Side-chain choices in a minibinder against MoaD

The site on MoaD, a molybdenum cofactor biosynthesis protein from Bacteroidota, poses a mixed chemical problem. Exposed hydrophobic side chains lie among loop backbone groups and charged residues, so a binder has to cover nonpolar surface without leaving polar groups buried and unpaired.

Target sequence: MDRLINFGYLSIQNCCEMITVKAFGIIAEKIKTSELMIDGIPTTDTLLGYLHQQYPELRHMKFSIAVNRKQTVGNTAIPHGAEVALLPPFSGG

Starting binder, 89 residues: SLLFRRLDRVAERLSKKYGISKKNAERFKRPVHNQVDFGEFMADMKGGSVKAYFEMYLREVLRDLKKIIKEISEGFIDDLTKETAKLMQ

Here is the predicted structure of the unmutated complex.
Amino acid sequence: MDRLINFGYLSIQNCCEMITVKAFGIIAEKIKTSELMIDGIPTTDTLLGYLHQQYPELRHMKFSIAVNRKQTVGNTAIPHGAEVALLPPFSGG
Amino acid sequence: SLLFRRLDRVAERLSKKYGISKKNAERFKRPVHNQVDFGEFMADMKGGSVKAYFEMYLREVLRDLKKIIKEISEGFIDDLTKETAKLMQ
């Protein structure tokens, strides 16, 4: 606990701010929450790997990723403290 | 936001009307609030109507509410069985 608290302090205050991952619709249902706070995720590819490992059902789902309210294409950097959204699929999209 | 405060007041009023516990009312509110957030998020990102986006996937929201209702019903039946058994001692 003490080591985790100390690293949590550094993550919060200095160089490693957590990102906020918001899930909408069926995605939120599958992960059983609408919001996750995650540390150590520098790119959307890293985020996908994390999500697929923690929530295997997401591997079979199509969804898009928006970083700070901008839809992404391909692997994209995720700034410290960013808001990341997992958006439900659209027909044709 | 002002919209979420209004939605909370609606949920509170309806919970009283239909005799739904505060705990269960919170469970019902979550999928509805998530769909409102989706509507606002999409309108901000792509433009368009918050209401139109809110209504997109509304069928999925209703499915989630049905699942919550099923879980509550199973809990009720279990509790009723246990309480009835106590009375028969």
């Amino acid at each position: 606990m003490d080591r985790l608290i100390n690293f949590g302090y550094l993550s919060i205050q200095n160089c490693c701010e957590m990102i906020t991952v918001k899930a909408f619709g069926i995605i939120a249902e599958k992960i059983k929450t609408s919001e996750l706070m995650i540390d150590g995720i520098p790119t959307t590819d890293t985020l996908l790997g994390y999500l697929h490992q923690q929530y295997p059902e997401l591997r079979h789902m199509k969804f898009s990723i928006a970083v700070n309210r901008k839809q992404t294409v391909g692997n994209t950097a995720i700034p410290h403290g960013a808001e990341v959204a997992l958006l439900p699929p659209f027909s044709g999209g | 936001s002002l919209l979420f405060r209004r939605l909370d007041r609606v949920a509170e009023r309806l919970s009283k009307k239909y005799g739904i516990s505060k705990k269960n009312a919170e469970r019902f509110k979550r999928p509805v609030h998530n769909q409102v957030d989706f509507g606002e998020f999409m309108a901000d990102m792509k433009g368009g109507s918050v209401k139109a986006y809110f209504e997109m996937y509304l069928r999925e929201v209703l499915r989630d509410l049905k699942k919550i209702i099923k879980e509550i019903s199973e809990g009720f039946i279990d509790d009723l069985t246990k309480e009835t058994a106590k009375l028969m001692q």

Nothing here has been assayed, and all structures and effects on binding are a model's predictions.

The binder meets the target with its second and third helices. Helix 2 crosses target F24 and L87 and reaches target R69, while helix 3 runs past the target's P88 to F90 loop and its E29. All mutations are in the binder, and each mutant is built on and compared with the baseline, the best design up to that point.

N to L at position 34, together with F to E at position 41, is predicted to be strongly deleterious. In helix 2 of the baseline, N34 hydrogen-bonds to the backbone of target A23 and G25, and binder F41 lies against target F24, R69, A85 and L87. The mutant cannot be placed reliably. Leucine's inability to make those hydrogen bonds and a charge on nonpolar surface are both plausible causes.

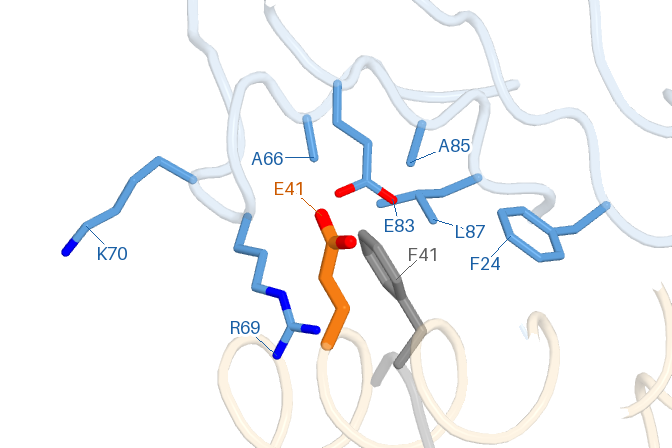
F to E at position 41 near target F24, R69, A85 and L87, with the old side chain gray, the new one orange and target residues blue. Each close-up shows one of several predicted models, with close polar atoms joined by dashes; only those that persist from model to model count as bonds in the text.

With R to N at position 63, computed binding goes up sharply, and the mutant becomes the baseline. The helix 3 arginine only grazes target I26, and asparagine has no lasting contact. The benefit may be indirect: binder E60 and V61 now reach target I26, V61 also meets target G25, and binder D64 no longer sits close to the like charge of target E29.

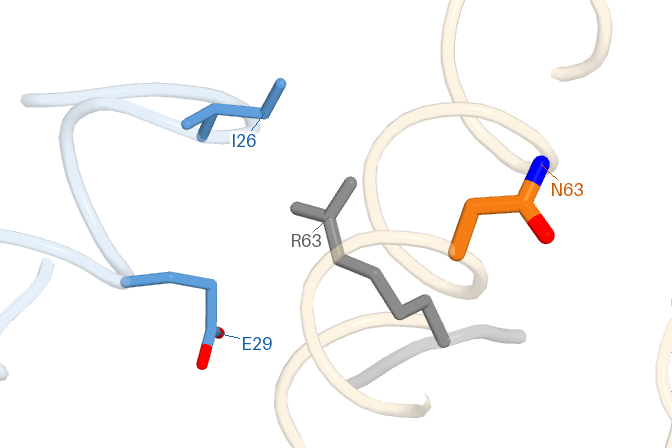
R to N at position 63, with target I26 and E29.

E to R at position 60 gives much lower predicted affinity. Either side chain rests on target I26, but binder V61 loses its contact there, and binder D64 loses a salt bridge to target K30. Reversing the charge may disturb how helix 3 is seated.

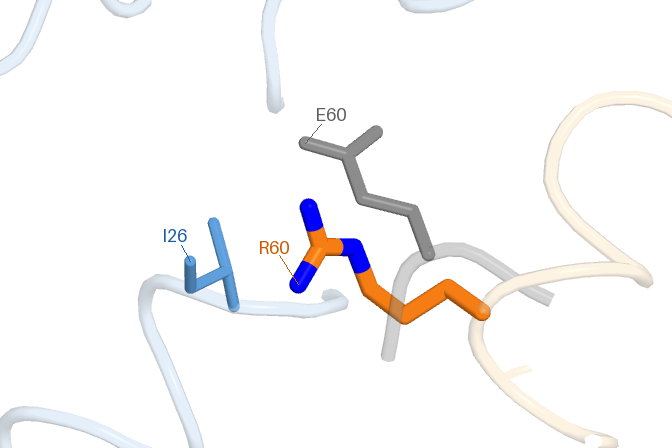
E to R at position 60, beside target I26.

A to K at position 52 is far inferior by the score. This helix 3 alanine has no persistent contact with the target, and the mutant has no dependable binding geometry, so contacts do not explain the result.

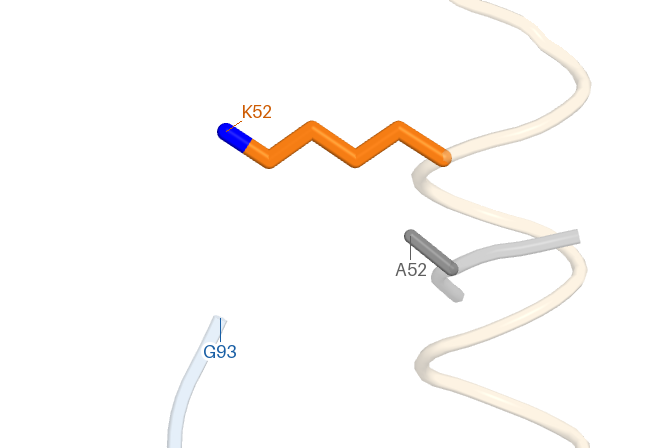
A to K at position 52, with target G93.

For E to Q at position 60, computed binding goes down. Glutamine trades contact with target I26 for a hydrogen bond to the backbone of target P89. Binder R30 gains a salt bridge to target E29, and binder D64 exchanges its bridge to target K30 for contact with I26. Binder M42 and V61 leave target L87 and I26, respectively, and the losses apparently outweigh the gains.

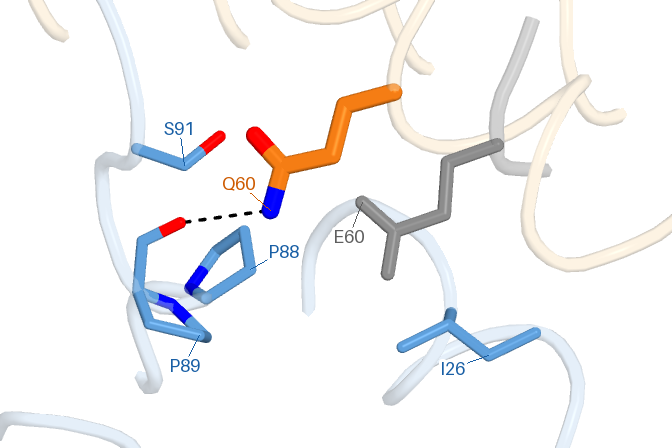
E to Q at position 60, with target I26, P88, P89 and S91.

F to A at position 38 is predicted to be highly deleterious. The helix 2 ring covers target F24, L87 and P88, and without it the modelled complex is uncertain. A methyl group is probably too small to fill this hydrophobic space.

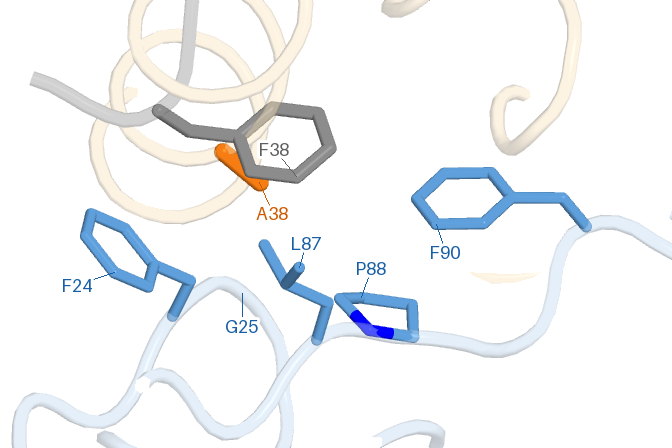
F to A at position 38, among target F24, L87, P88 and F90.

Combining D to N at position 37 with D to K at position 44 lowers predicted affinity greatly. On helix 2, D37 just brushes target F24, whereas binder D44 forms a salt bridge with target R69. No trustworthy placement emerges for the mutant. Repulsion between lysine and arginine is a likely factor, although neither mutation is tested alone.

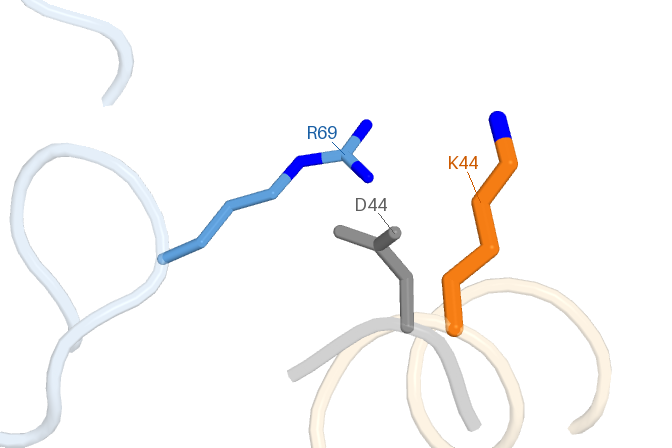
D to K at position 44, beside target R69.

A mutant with N to L at position 34 and F to V at position 38 is far inferior by the score. It removes the amide that bonds to the backbone of target A23 and G25 and shrinks the side chain over target F24, L87 and P88. Its binding mode is unresolved, and either loss could be responsible.

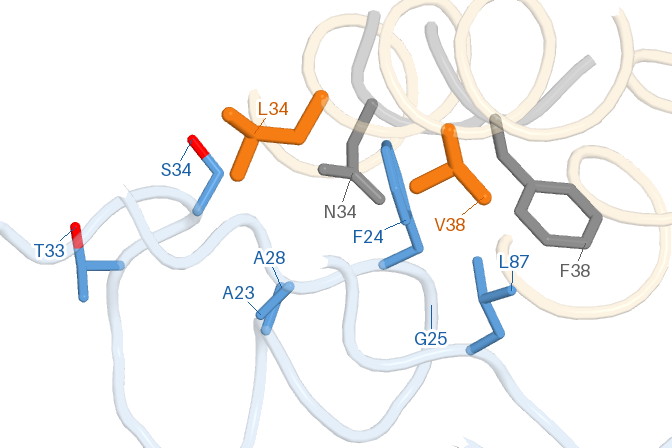
N to L at position 34 and F to V at position 38, overlaid on the earlier design's pose near target A23, F24, G25 and L87.

M to W at position 42 plus Y to I at position 57 sends computed binding steeply down. Binder M42, on helix 2, touches target L87. Binder Y57, on helix 3, lies against target P88 and F90 and hydrogen-bonds to the P89 backbone. Tryptophan may be too bulky, and isoleucine lacks tyrosine's reach and hydroxyl, but the mutant's structure is too uncertain to check either idea.

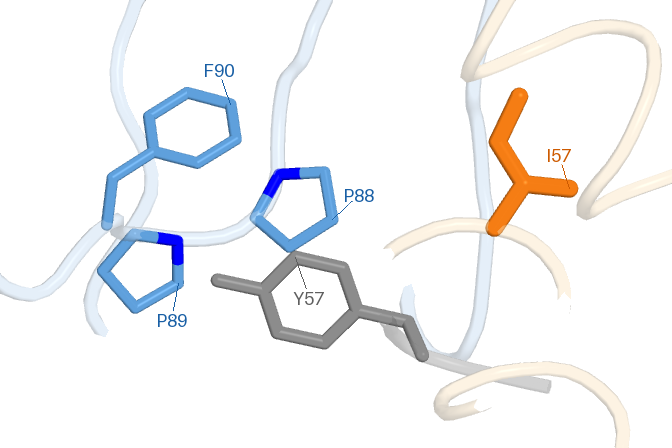
Y to I at position 57, overlaid on the earlier design's pose with target P88, P89 and F90.

P to V at position 31 is predicted to be beneficial and joins N63 in the baseline. Both residues contact target E29, but valine has the backbone NH that proline lacks, which may make helix 2 more regular. Target E29 gains a salt bridge from binder R27 and a contact from binder L65, and binder D64 replaces E60 against target I26. Binder M56 and Y57 lose contact with target F90 and P88, respectively.

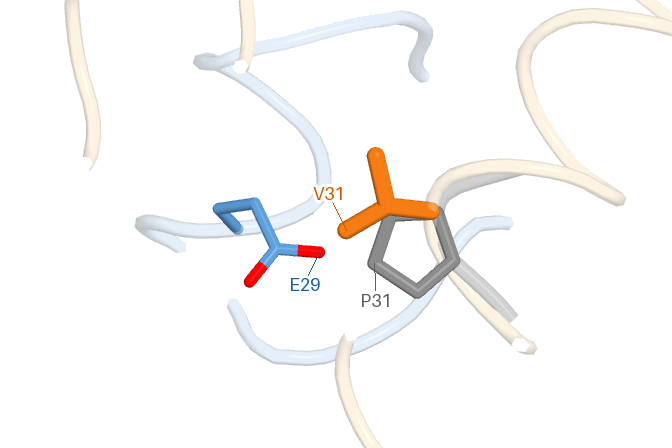
P to V at position 31, beside target E29.

With F to E at position 38 and K to F at position 46, predicted affinity is much lower. The glutamate keeps target F24 and hydrogen-bonds to the G25 backbone but gives up P88. At position 46 on helix 2, a hydrogen bond to target Q71 becomes simple packing. Binder M45 and Y53 add contacts, which may not repay the lost bond and the cost of placing a carboxylate on hydrophobic surface.

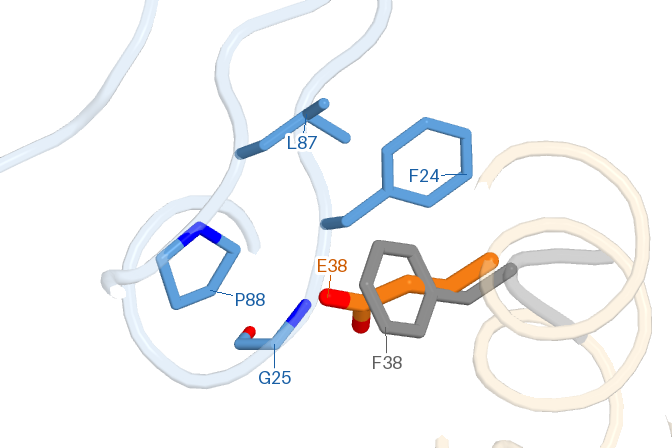
F to E at position 38, with target F24, G25, L87 and P88.

F to I at position 41 is inferior by the score. Isoleucine still touches target F24 and R69 but not A85 or L87, and binder F38 loses target P88. Binder D37 gains a salt bridge to target K22, yet this does not seem to make up for the broad coverage of the ring.

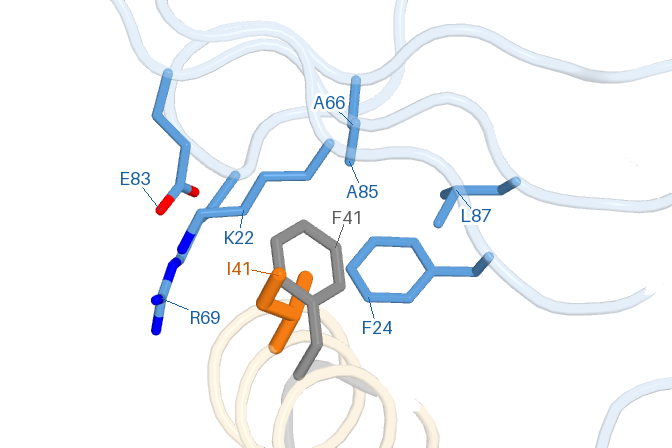
F to I at position 41, with target K22, F24, R69, A85 and L87.

D to I at position 37 paired with M to T at position 45 is predicted to be severely deleterious. Isoleucine makes fuller contact with target F24. However, the helix 2 methionine spans target R69, Q71 and L87, while threonine reaches only R69, and binder M42 loses target F90. Shorter reach may be the cause, as may adding two beta-branched residues to one helix.

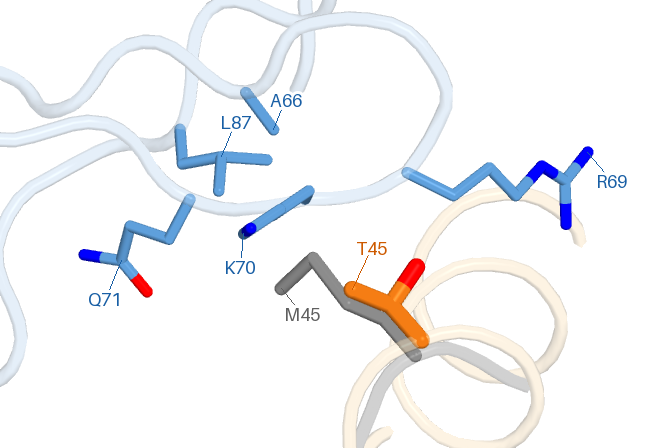
M to T at position 45, with target R69, K70, Q71 and L87.

F to L at position 38 paired with E to Q at position 60 gives higher predicted affinity, and both enter the baseline. Leucine preserves the contacts with target F24 and P88, and glutamine hydrogen-bonds to the backbone of target P89, a residue the glutamate hardly reaches. Binder Y53 and M56 take over target F90 from binder M42 and Y57, and Y57 regains target P88. Since the glutamine alone is deleterious on an earlier baseline, the gain could reflect the leucine, the combination or the changed background.

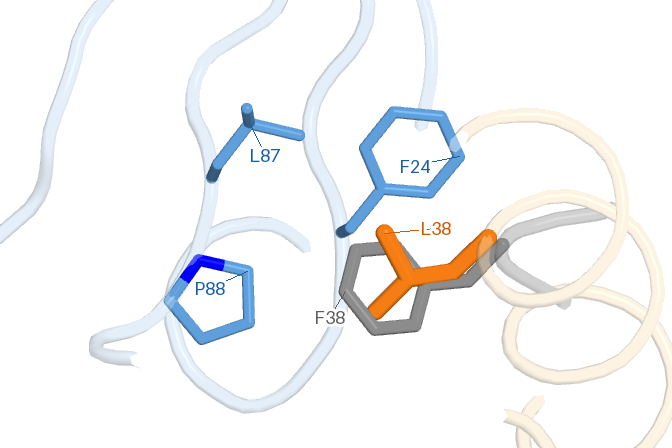
F to L at position 38, with target F24, L87 and P88.

Computed binding goes far down with D to V at position 64 and L to N at position 65. Valine maintains the contact with target I26. The helix 3 leucine lies across target I26 and E29, whereas asparagine only skims E29. Losing that nonpolar cover may outweigh the new contacts of binder Y57 with target F90 and binder V61 with target I26, though valine could also contribute to the drop.

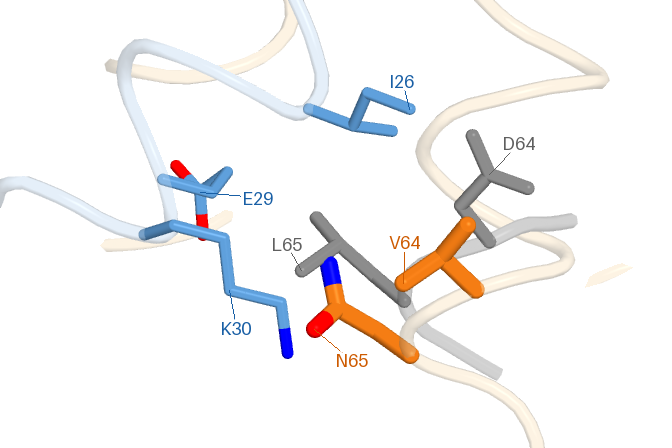
D to V at position 64 and L to N at position 65, with target I26, E29 and K30.

R to M at position 27 with L to A at position 65 is greatly inferior by the score. Neither new side chain stays in touch with the target, so the arginine's salt bridge to target E29 and the leucine's packing against target I26 and E29 both disappear. Binder D64 also leaves I26, and a substitute bridge from binder R30 to E29 appears insufficient. Both mutants at position 65 suggest that leucine matters, but neither isolates it.

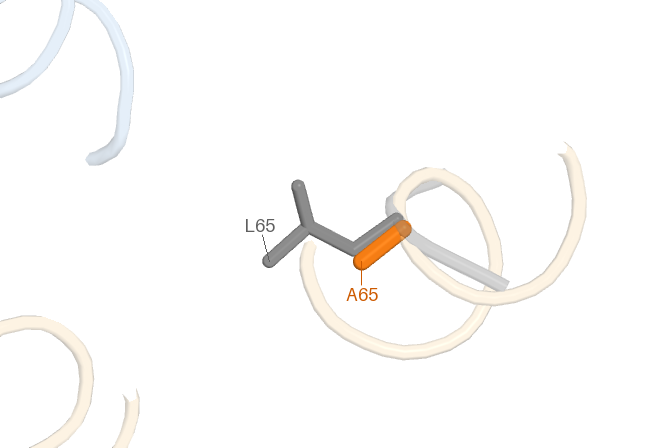
L to A at position 65, with the old binder overlaid on the new pose and no target residue near enough to draw.

D to M at position 64 is predicted to be neutral, and the baseline stands. Methionine contacts target I26 as aspartate does, and binder V61 also comes against I26. The negative charge therefore seems dispensable in this background.

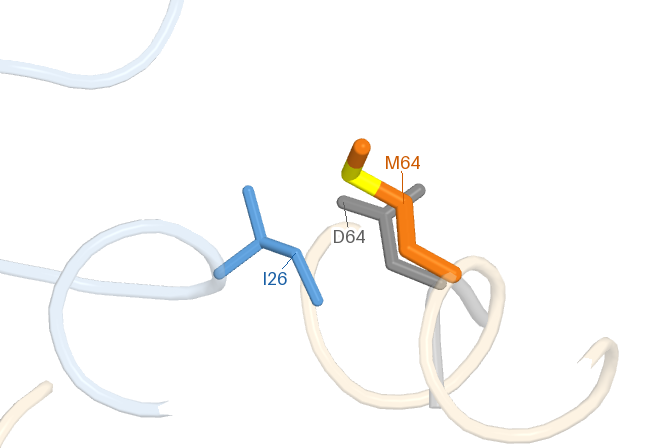
D to M at position 64, beside target I26.

The best design overall carries P to V at position 31, F to L at position 38, E to Q at position 60 and R to N at position 63. It is far superior to the start by the score, and its interface is modelled with confidence.

Final sequence: SLLFRRLDRVAERLSKKYGISKKNAERFKRVVHNQVDLGEFMADMKGGSVKAYFEMYLRQVLNDLKKIIKEISEGFIDDLTKETAKLMQ

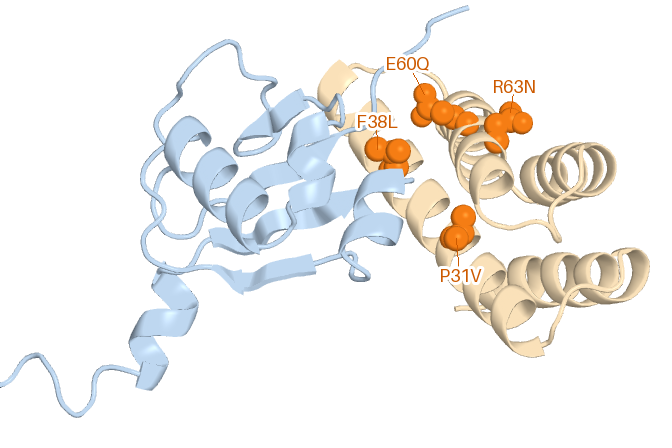
The final complex, with the target pale blue, the binder pale orange and side chains that differ from the start as orange spheres.

Against this target, the predictions favor a hydrophobic center on binder helix 2. Phenylalanine at position 41 covers target F24, A66, R69, A85 and L87, and leucine or phenylalanine at position 38 covers target F24 and P88. Methionines at positions 42 and 45 extend this surface. Around it, the favored design pairs binder N34 with the target A23 and G25 backbone, binder D44 with target R69, binder K46 with target Q71 and binder R27 with target E29. The evidence for the methionines and these polar residues comes only from double mutants.

On helix 3, the favored arrangement sets binder Y53, M56 and Y57 against target F90 and P88, and a leucine at position 65 over target I26 and E29. Glutamine at position 60 bonds to the target P89 backbone but is favored only in the design that also has V31 and L38. Position 64 accepts aspartate or methionine. The predictions also prefer asparagine to arginine at position 63 and, on helix 2, valine to proline at position 31, probably for how the helices sit. They argue against alanine at position 38, isoleucine at position 41, lysine at position 52 and arginine at position 60 and, less directly, against putting charge into the hydrophobic center.